Designing a nanobody against a putative short-chain dehydrogenase/reductase

The target is a putative short-chain dehydrogenase/reductase from Mycolicibacterium: METDSRSTGSVVIVPNAGTVEGHRAVRALLAAGHRVVATDRHAAALVPLLQDRDADRLLLLAADTTDAEQWRCVLDRAATRFGSVPLPLSA

The starting nanobody, numbered sequentially along its chain: QVQLQESGGGLVQAGGSLRLSCAASGGTVSSYNMGWFRQAPGKEREFVAASSRSGGIIYYADSVRGRFTISRDNAKNTVYLEMNSLKPEDTAVYYCAADPSPVLSLDVPEDYDFWGQGTQVTVSS

Computed backbone of the complex, before any changes:
Amino acid sequence: METDSRSTGSVVIVPNAGTVEGHRAVRALLAAGHRVVATDRHAAALVPLLQDRDADRLLLLAADTTDAEQWRCVLDRAATRFGSVPLPLSA
Amino acid sequence: QVQLQESGGGLVQAGGSLRLSCAASGGTVSSYNMGWFRQAPGKEREFVAASSRSGGIIYYADSVRGRFTISRDNAKNTVYLEMNSLKPEDTAVYYCAADPSPVLSLDVPEDYDFWGQGTQVTVSS
Repeated sequence: METDSRSTGSVVIVPNAGTVEGHRAVRALLAAGHRVVATDRHAAALVPLLQDRDADRLLLLAADTTDAEQWRCVLDRAATRFGSVPLPLSA
Repeated sequence: QVQLQESGGGLVQAGGSLRLSCAASGGTVSSYNMGWFRQAPGKEREFVAASSRSGGIIYYADSVRGRFTISRDNAKNTVYLEMNSLKPEDTAVYYCAADPSPVLSLDVPEDYDFWGQGTQVTVSS
């Protein structure tokens, strides 16, 4: 039985979310109703996004997504938090 | 399997300082993302501070930034939380937590696998 308590948009990963462009993308996706996994190798660059967090819709992970083990962990955390595997950012 | 023991809590006046210690055994702190969380009576456990296992990525909740400092002493296998300019709203049980993941979850307590038993901090007005 499906237990999703919320009807929302797809889960999207935003790599390099700590950049100016990344912050903007995260905020736009949240405004459009998506659930977002925002990653950056530098945890400090993600800190400004803490003010945008909605526990049901934004997951902030400091990770190197070029590392296969860290990428797998990102996907596992997203599945645990949101119940689905993130889709890559199409742009 | 790492075990964590907090110490250094107590009663302190508003404006005062405390240093909490989190001694680890059965594992090396440098192999873990380390976090401090706190829980006041009747409230949810909230994030305070974290330090990445890769050494030196540190971040804080907005409510404590500028007043609290997380640090590590790898030789003593211990993590610290220095708390300055304490306020009555800092009153809580403080928990040390460890996460062996190569990925750092900024403020999600569910991602931390290992927890200490907590140490009480009480800030009087």

All structures and binding outcomes here come from prediction, not measurement.

Q: What happens with isoleucine in place of Leu106 and glycine in place of Asp111, both in the nanobody's CDR3?

A: This variant is predicted to bind better and becomes the parent, the design to beat. Ile106 keeps the backbone hydrogen bond to the target's strand residue Leu60 and still packs against Leu46 and Leu60, though no longer Val47 or Ala62. Gly111 gives up a salt bridge to target Arg77. Elsewhere, binder Glu110 pairs with target Arg81, while binder Asp107 releases target Arg53. Neither replacement can be credited alone.

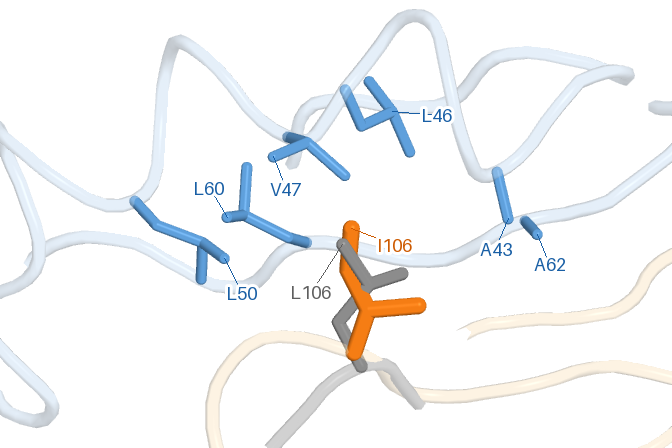
Isoleucine in place of Leu106 near target Leu46, Val47 and Leu60, with the old side chain gray, the new one orange and target residues blue. Only one of the repeated predictions is pictured each time, with dashes for its possible hydrogen bonds; some don't hold up in repeat predictions, and the text doesn't count them.

Q: How does CDR3 take lysine in place of Pro102, alanine in place of Pro109 and leucine in place of Glu110?

A: The predicted effect is strongly negative, with no reliable binding pose. In the parent, Pro102 rests against target Glu69, Gln70 and Cys73, Glu110 pairs with Arg81, and Pro109 makes no lasting contact. Removing two prolines together might loosen the loop, but the cause is unresolved.

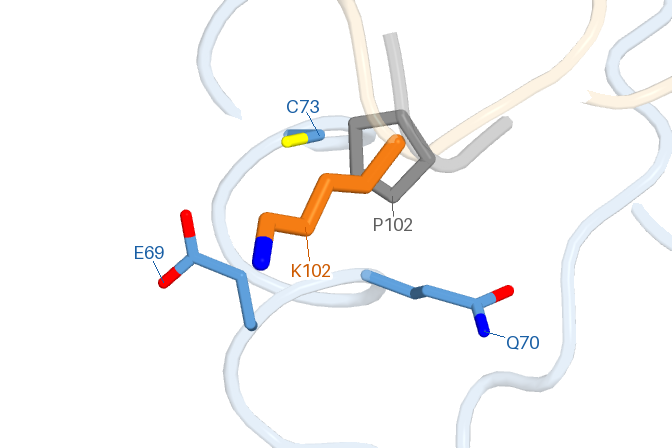
Lysine in place of Pro102, with target Glu69, Gln70 and Cys73.

Q: What about arginine in place of Pro100, lysine in place of Pro102 and serine in place of Val108?

A: The variant is predicted to bind far worse and cannot be confidently positioned. In the parent, Pro100 has no persistent contact and Val108 only grazes target Arg81, so lost contacts at those positions explain little.

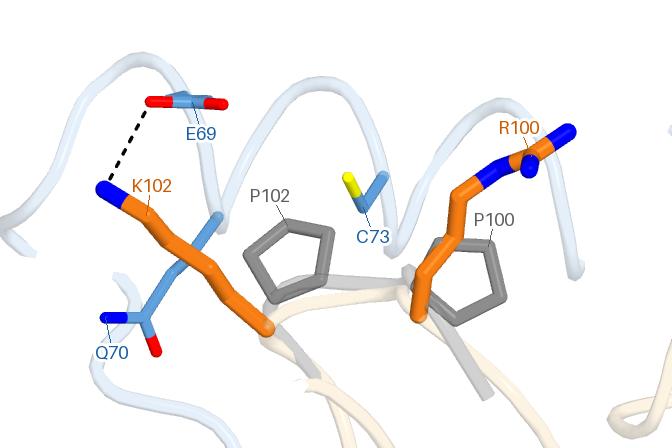
Lysine in place of Pro102 and arginine in place of Pro100, with target Glu69, Gln70 and Cys73.

Q: Suppose we keep Val108 and use only arginine in place of Pro100 and lysine in place of Pro102?

A: This too is computed to be highly unfavorable, with an uncertain pose, so the serine is not needed for the loss. The pair removes two backbone constraints and adds positive charge near target Arg77; either could matter.

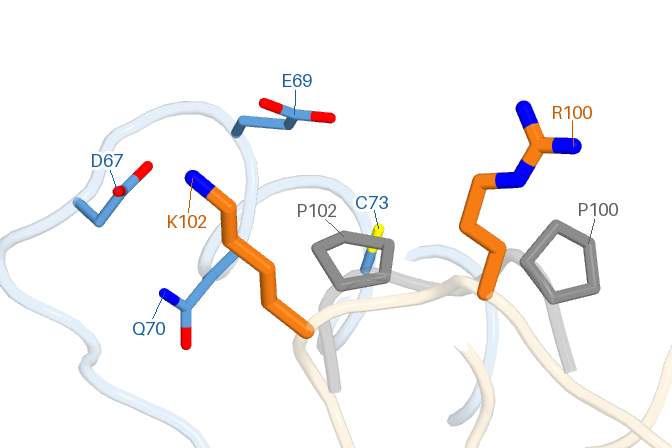
Arginine in place of Pro100 and lysine in place of Pro102, with target Asp67, Glu69, Gln70 and Cys73.

Q: What does glutamate in place of Val103, in CDR3, do?

A: It is predicted to destabilize the complex severely, and no convincing pose emerges. Val103 nestles against target Ala63, Gln70 and Cys73, where a loop meets a helix. A longer, charged side chain probably cannot fit there or stay hydrated.

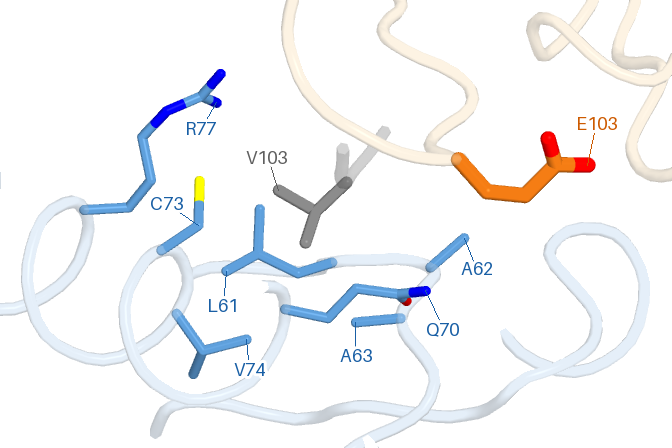
Glutamate in place of Val103, laid onto the parent's pose among target Leu61, Ala63, Gln70 and Cys73.

Q: Two positions along, what comes of arginine in place of Ser105?

A: The variant is predicted to bind much more weakly, and its placement is unreliable. Ser105 lightly brushes target Leu59, Leu60, Leu61, Arg77 and Arg81. A bulky cation beside two arginines plausibly brings both crowding and repulsion.

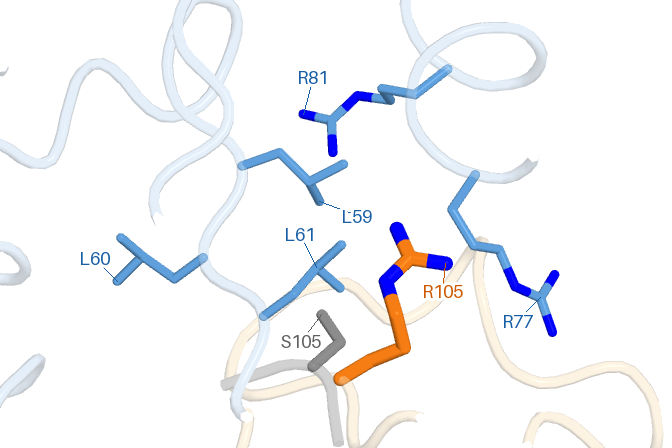
Arginine in place of Ser105, with target Leu59, Leu60, Leu61, Arg77 and Arg81.

Q: And lysine in place of Leu104, between those two?

A: The predicted effect is sharply negative, again without a dependable pose. Leu104 makes a backbone hydrogen bond with target Ala62, which lysine could also make, so that contact does not explain the result. The leucine may help shape the loop.

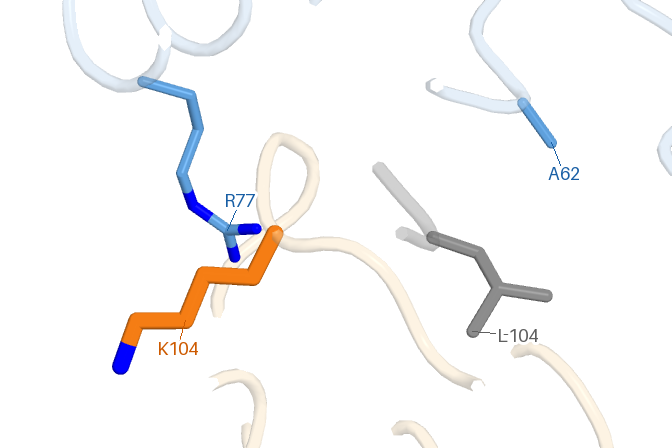
Lysine in place of Leu104, laid onto the parent's pose beside target Ala62 and Arg77.

Q: Moving to CDR2, what follows from threonine in place of Ile58?

A: Predicted binding is essentially unchanged, and the parent stays. Neither side chain holds a steady contact with the target. Binder Ile106 picks up packing against target Ala43 and Leu50, to no evident benefit.

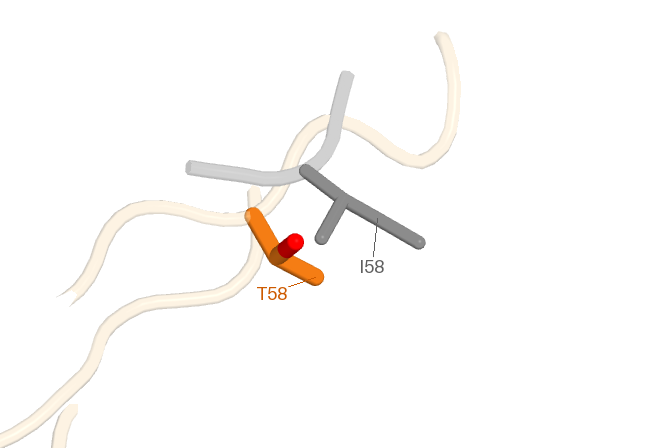
Threonine in place of Ile58, with no target residue close enough to draw.

Q: What if we combine threonine in place of Ser31, in CDR1, with lysine in place of Pro102 and leucine in place of Glu110?

A: The combination is predicted to bind more tightly and becomes the parent. Position 31 makes no steady contact before or after, and Lys102 retains only target Gln70. Leu110 trades the Arg81 salt bridge for packing against target Leu59, Arg77 and Thr80, a patch whose nonpolar atoms plausibly suit leucine.

Binder Val103 gains contact with target Leu61, and both its backbone and Ser105 now hydrogen-bond to target Arg77. Binder Asp107 loses bonds to target Leu60 and Arg81. Lys102 and Leu110 also appeared in an earlier losing variant, so their effect seems to depend on the accompanying replacements.

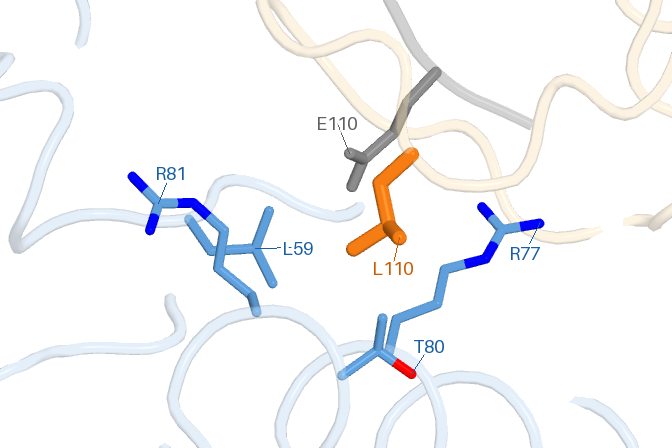
Leucine in place of Glu110, with target Leu59, Arg77, Thr80 and Arg81.

Q: What is the effect of glycine in place of Asp107, in CDR3?

A: It is predicted to stabilize the complex greatly and is carried forward. In this parent, Asp107 packs against target Leu50 and forms a salt bridge with Arg53, whereas glycine merely skims Leu50. Lost contacts cannot explain a gain. Perhaps glycine eases the backbone, or avoids holding a charge against a leucine.

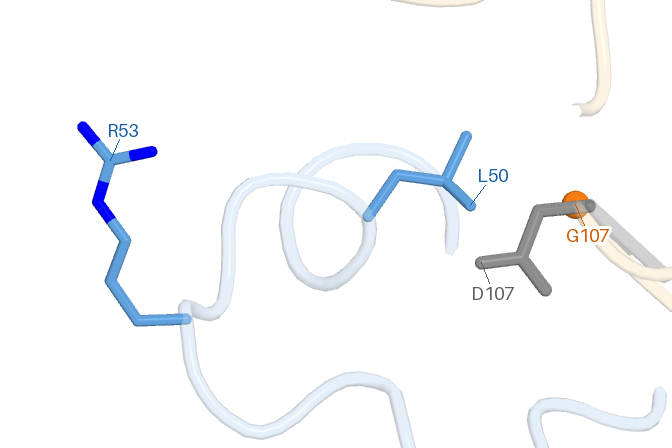
Glycine in place of Asp107, with target Leu50 and Arg53.

Q: How about aspartate in place of Val103, serine in place of Leu110 and aspartate in place of Gly111?

A: This variant is predicted to bind far worse and finds no trustworthy pose. Val103, now packed against target Leu61 and Arg77 as well, turns charged, and the leucine covering target Leu59 and Thr80 goes. Gly111 had only slight contact with Arg77. Lost hydrophobic packing is a likely cause, though the replacements cannot be separated.

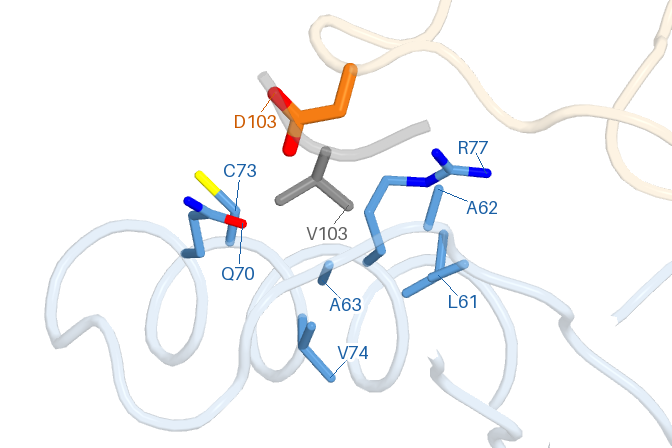
Aspartate in place of Val103, with target Leu61, Ala63, Gln70, Cys73 and Arg77.

Q: What does alanine in place of Pro109 do by itself?

A: It is computed to be favorable, and this variant becomes the parent. Neither residue steadily touches the target, but binder Ile57 gains packing against target Ala44. The benefit is presumably indirect, and may depend on context, since this alanine was also part of a losing combination on an earlier parent.

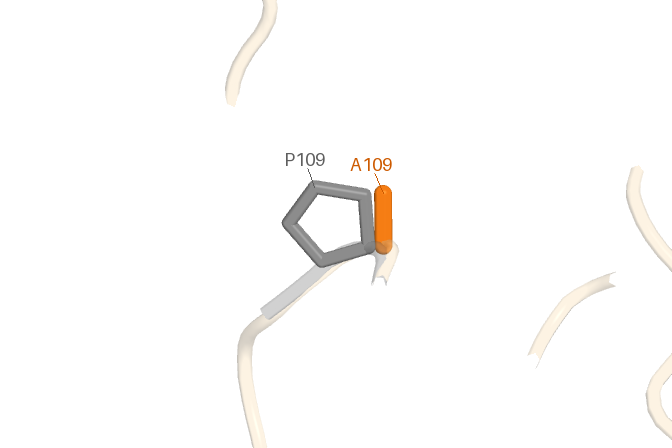
Alanine in place of Pro109, with no target residue near enough to show.

Q: What happens with leucine in place of Val103?

A: The predicted effect is strongly negative, and the pose becomes uncertain. Leucine is hydrophobic too, but longer and differently branched. Together with the glutamate result, this suggests that the pocket formed by target Leu61, Ala63, Gln70, Cys73 and Arg77 selects for size and shape.

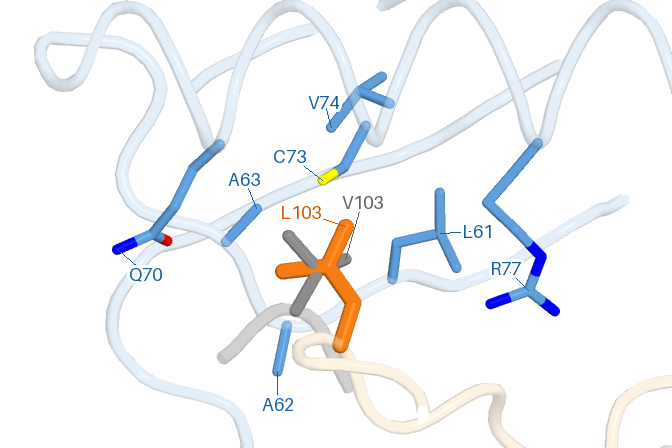
Leucine in place of Val103, with target Leu61, Ala63, Gln70, Cys73 and Arg77.

Q: And leucine in place of Lys102?

A: The variant is predicted to bind much more weakly. Leu102 keeps contact with target Gln70 and adds Glu69, but binder Ile57 loses target Ala44 and binder Ile106 loses target Leu46. Leucine may suit this polar surface poorly and shift the binder's seating.

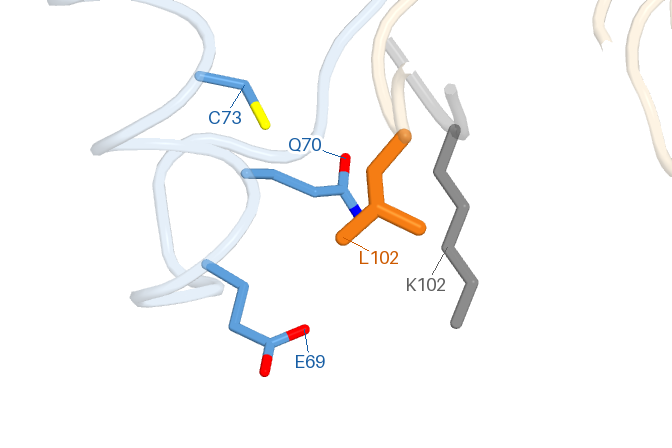
Leucine in place of Lys102, with target Glu69, Gln70 and Cys73.

Q: Back in CDR2, what about threonine in place of Ile57?

A: The predicted effect is about neutral, so the parent stays. Isoleucine packs against the target's helical Ala43 and Ala44, while the smaller threonine reaches only Ala43. The Ala44 contact appears dispensable.

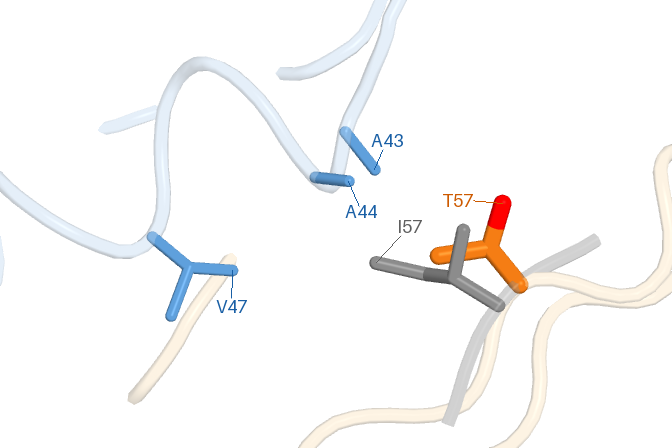
Threonine in place of Ile57, with target Ala43, Ala44 and Val47.

Q: What comes of aspartate in place of Ile57, glutamate in place of Ser105 and proline in place of Gly111?

A: Together they are predicted to bind worse. Asp57 gives up target Ala44, touches His42 and hydrogen-bonds to the Ala43 backbone. Glu105 replaces a hydrogen bond to target Arg77 with salt bridges to Arg77 and Arg81, and packs against Leu59 and Leu61. Pro111, like glycine, hardly reaches Arg77.

Meanwhile, binder Tyr59 gains target Ala43 and Ala44, and binder Lys102 moves from Gln70 to Glu69. Binder Asp99 loses its Arg77 salt bridge, and Val103 loses Leu61. The new charge pairs may simply displace established contacts, but no single replacement can be blamed.

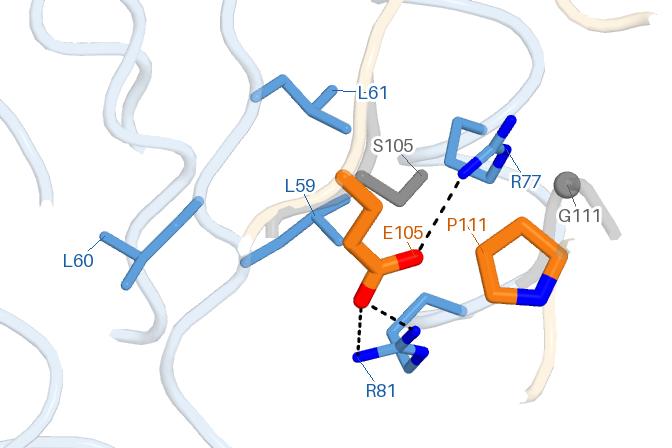
Glutamate in place of Ser105 and proline in place of Gly111, with target Leu59, Leu61, Arg77 and Arg81.

The best design carries Thr31, Lys102, Ile106, Gly107, Ala109, Leu110 and Gly111. It has a confidently modelled interface and is predicted to bind far better than the start: QVQLQESGGGLVQAGGSLRLSCAASGGTVSTYNMGWFRQAPGKEREFVAASSRSGGIIYYADSVRGRFTISRDNAKNTVYLEMNSLKPEDTAVYYCAADPSKVLSIGVALGYDFWGQGTQVTVSS

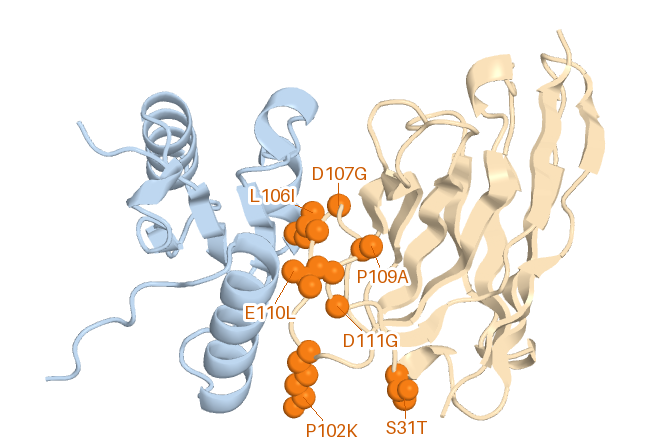
The final complex, target pale blue and binder pale orange, with side chains that differ from the start as orange spheres.

So what does this target want? The predictions favor a CDR3 that lies along the target's strand, with binder Leu104 and Ile106 making backbone hydrogen bonds to Ala62 and Leu60. They favor valine at binder position 103, and hydrophobic side chains at 106, against target Ala43, Leu46 and Leu60, and at 110, against Leu59, Arg77 and Thr80. Target Arg77 is held by binder Asp99, Ser101, Ser105 and the Val103 backbone. Binder Lys102 meets target Gln70, and glycine at 107 and alanine at 109 help in the final setting. In CDR2, Tyr59 covers target Val47 and Leu50, while positions 57 and 58 tolerate threonine.

The predictions argue against larger or charged residues at binder position 103, leucine at 102, lysine at 104 and arginine at 105. They also caution against pursuing salt bridges for their own sake, since several of the improved variants give one up.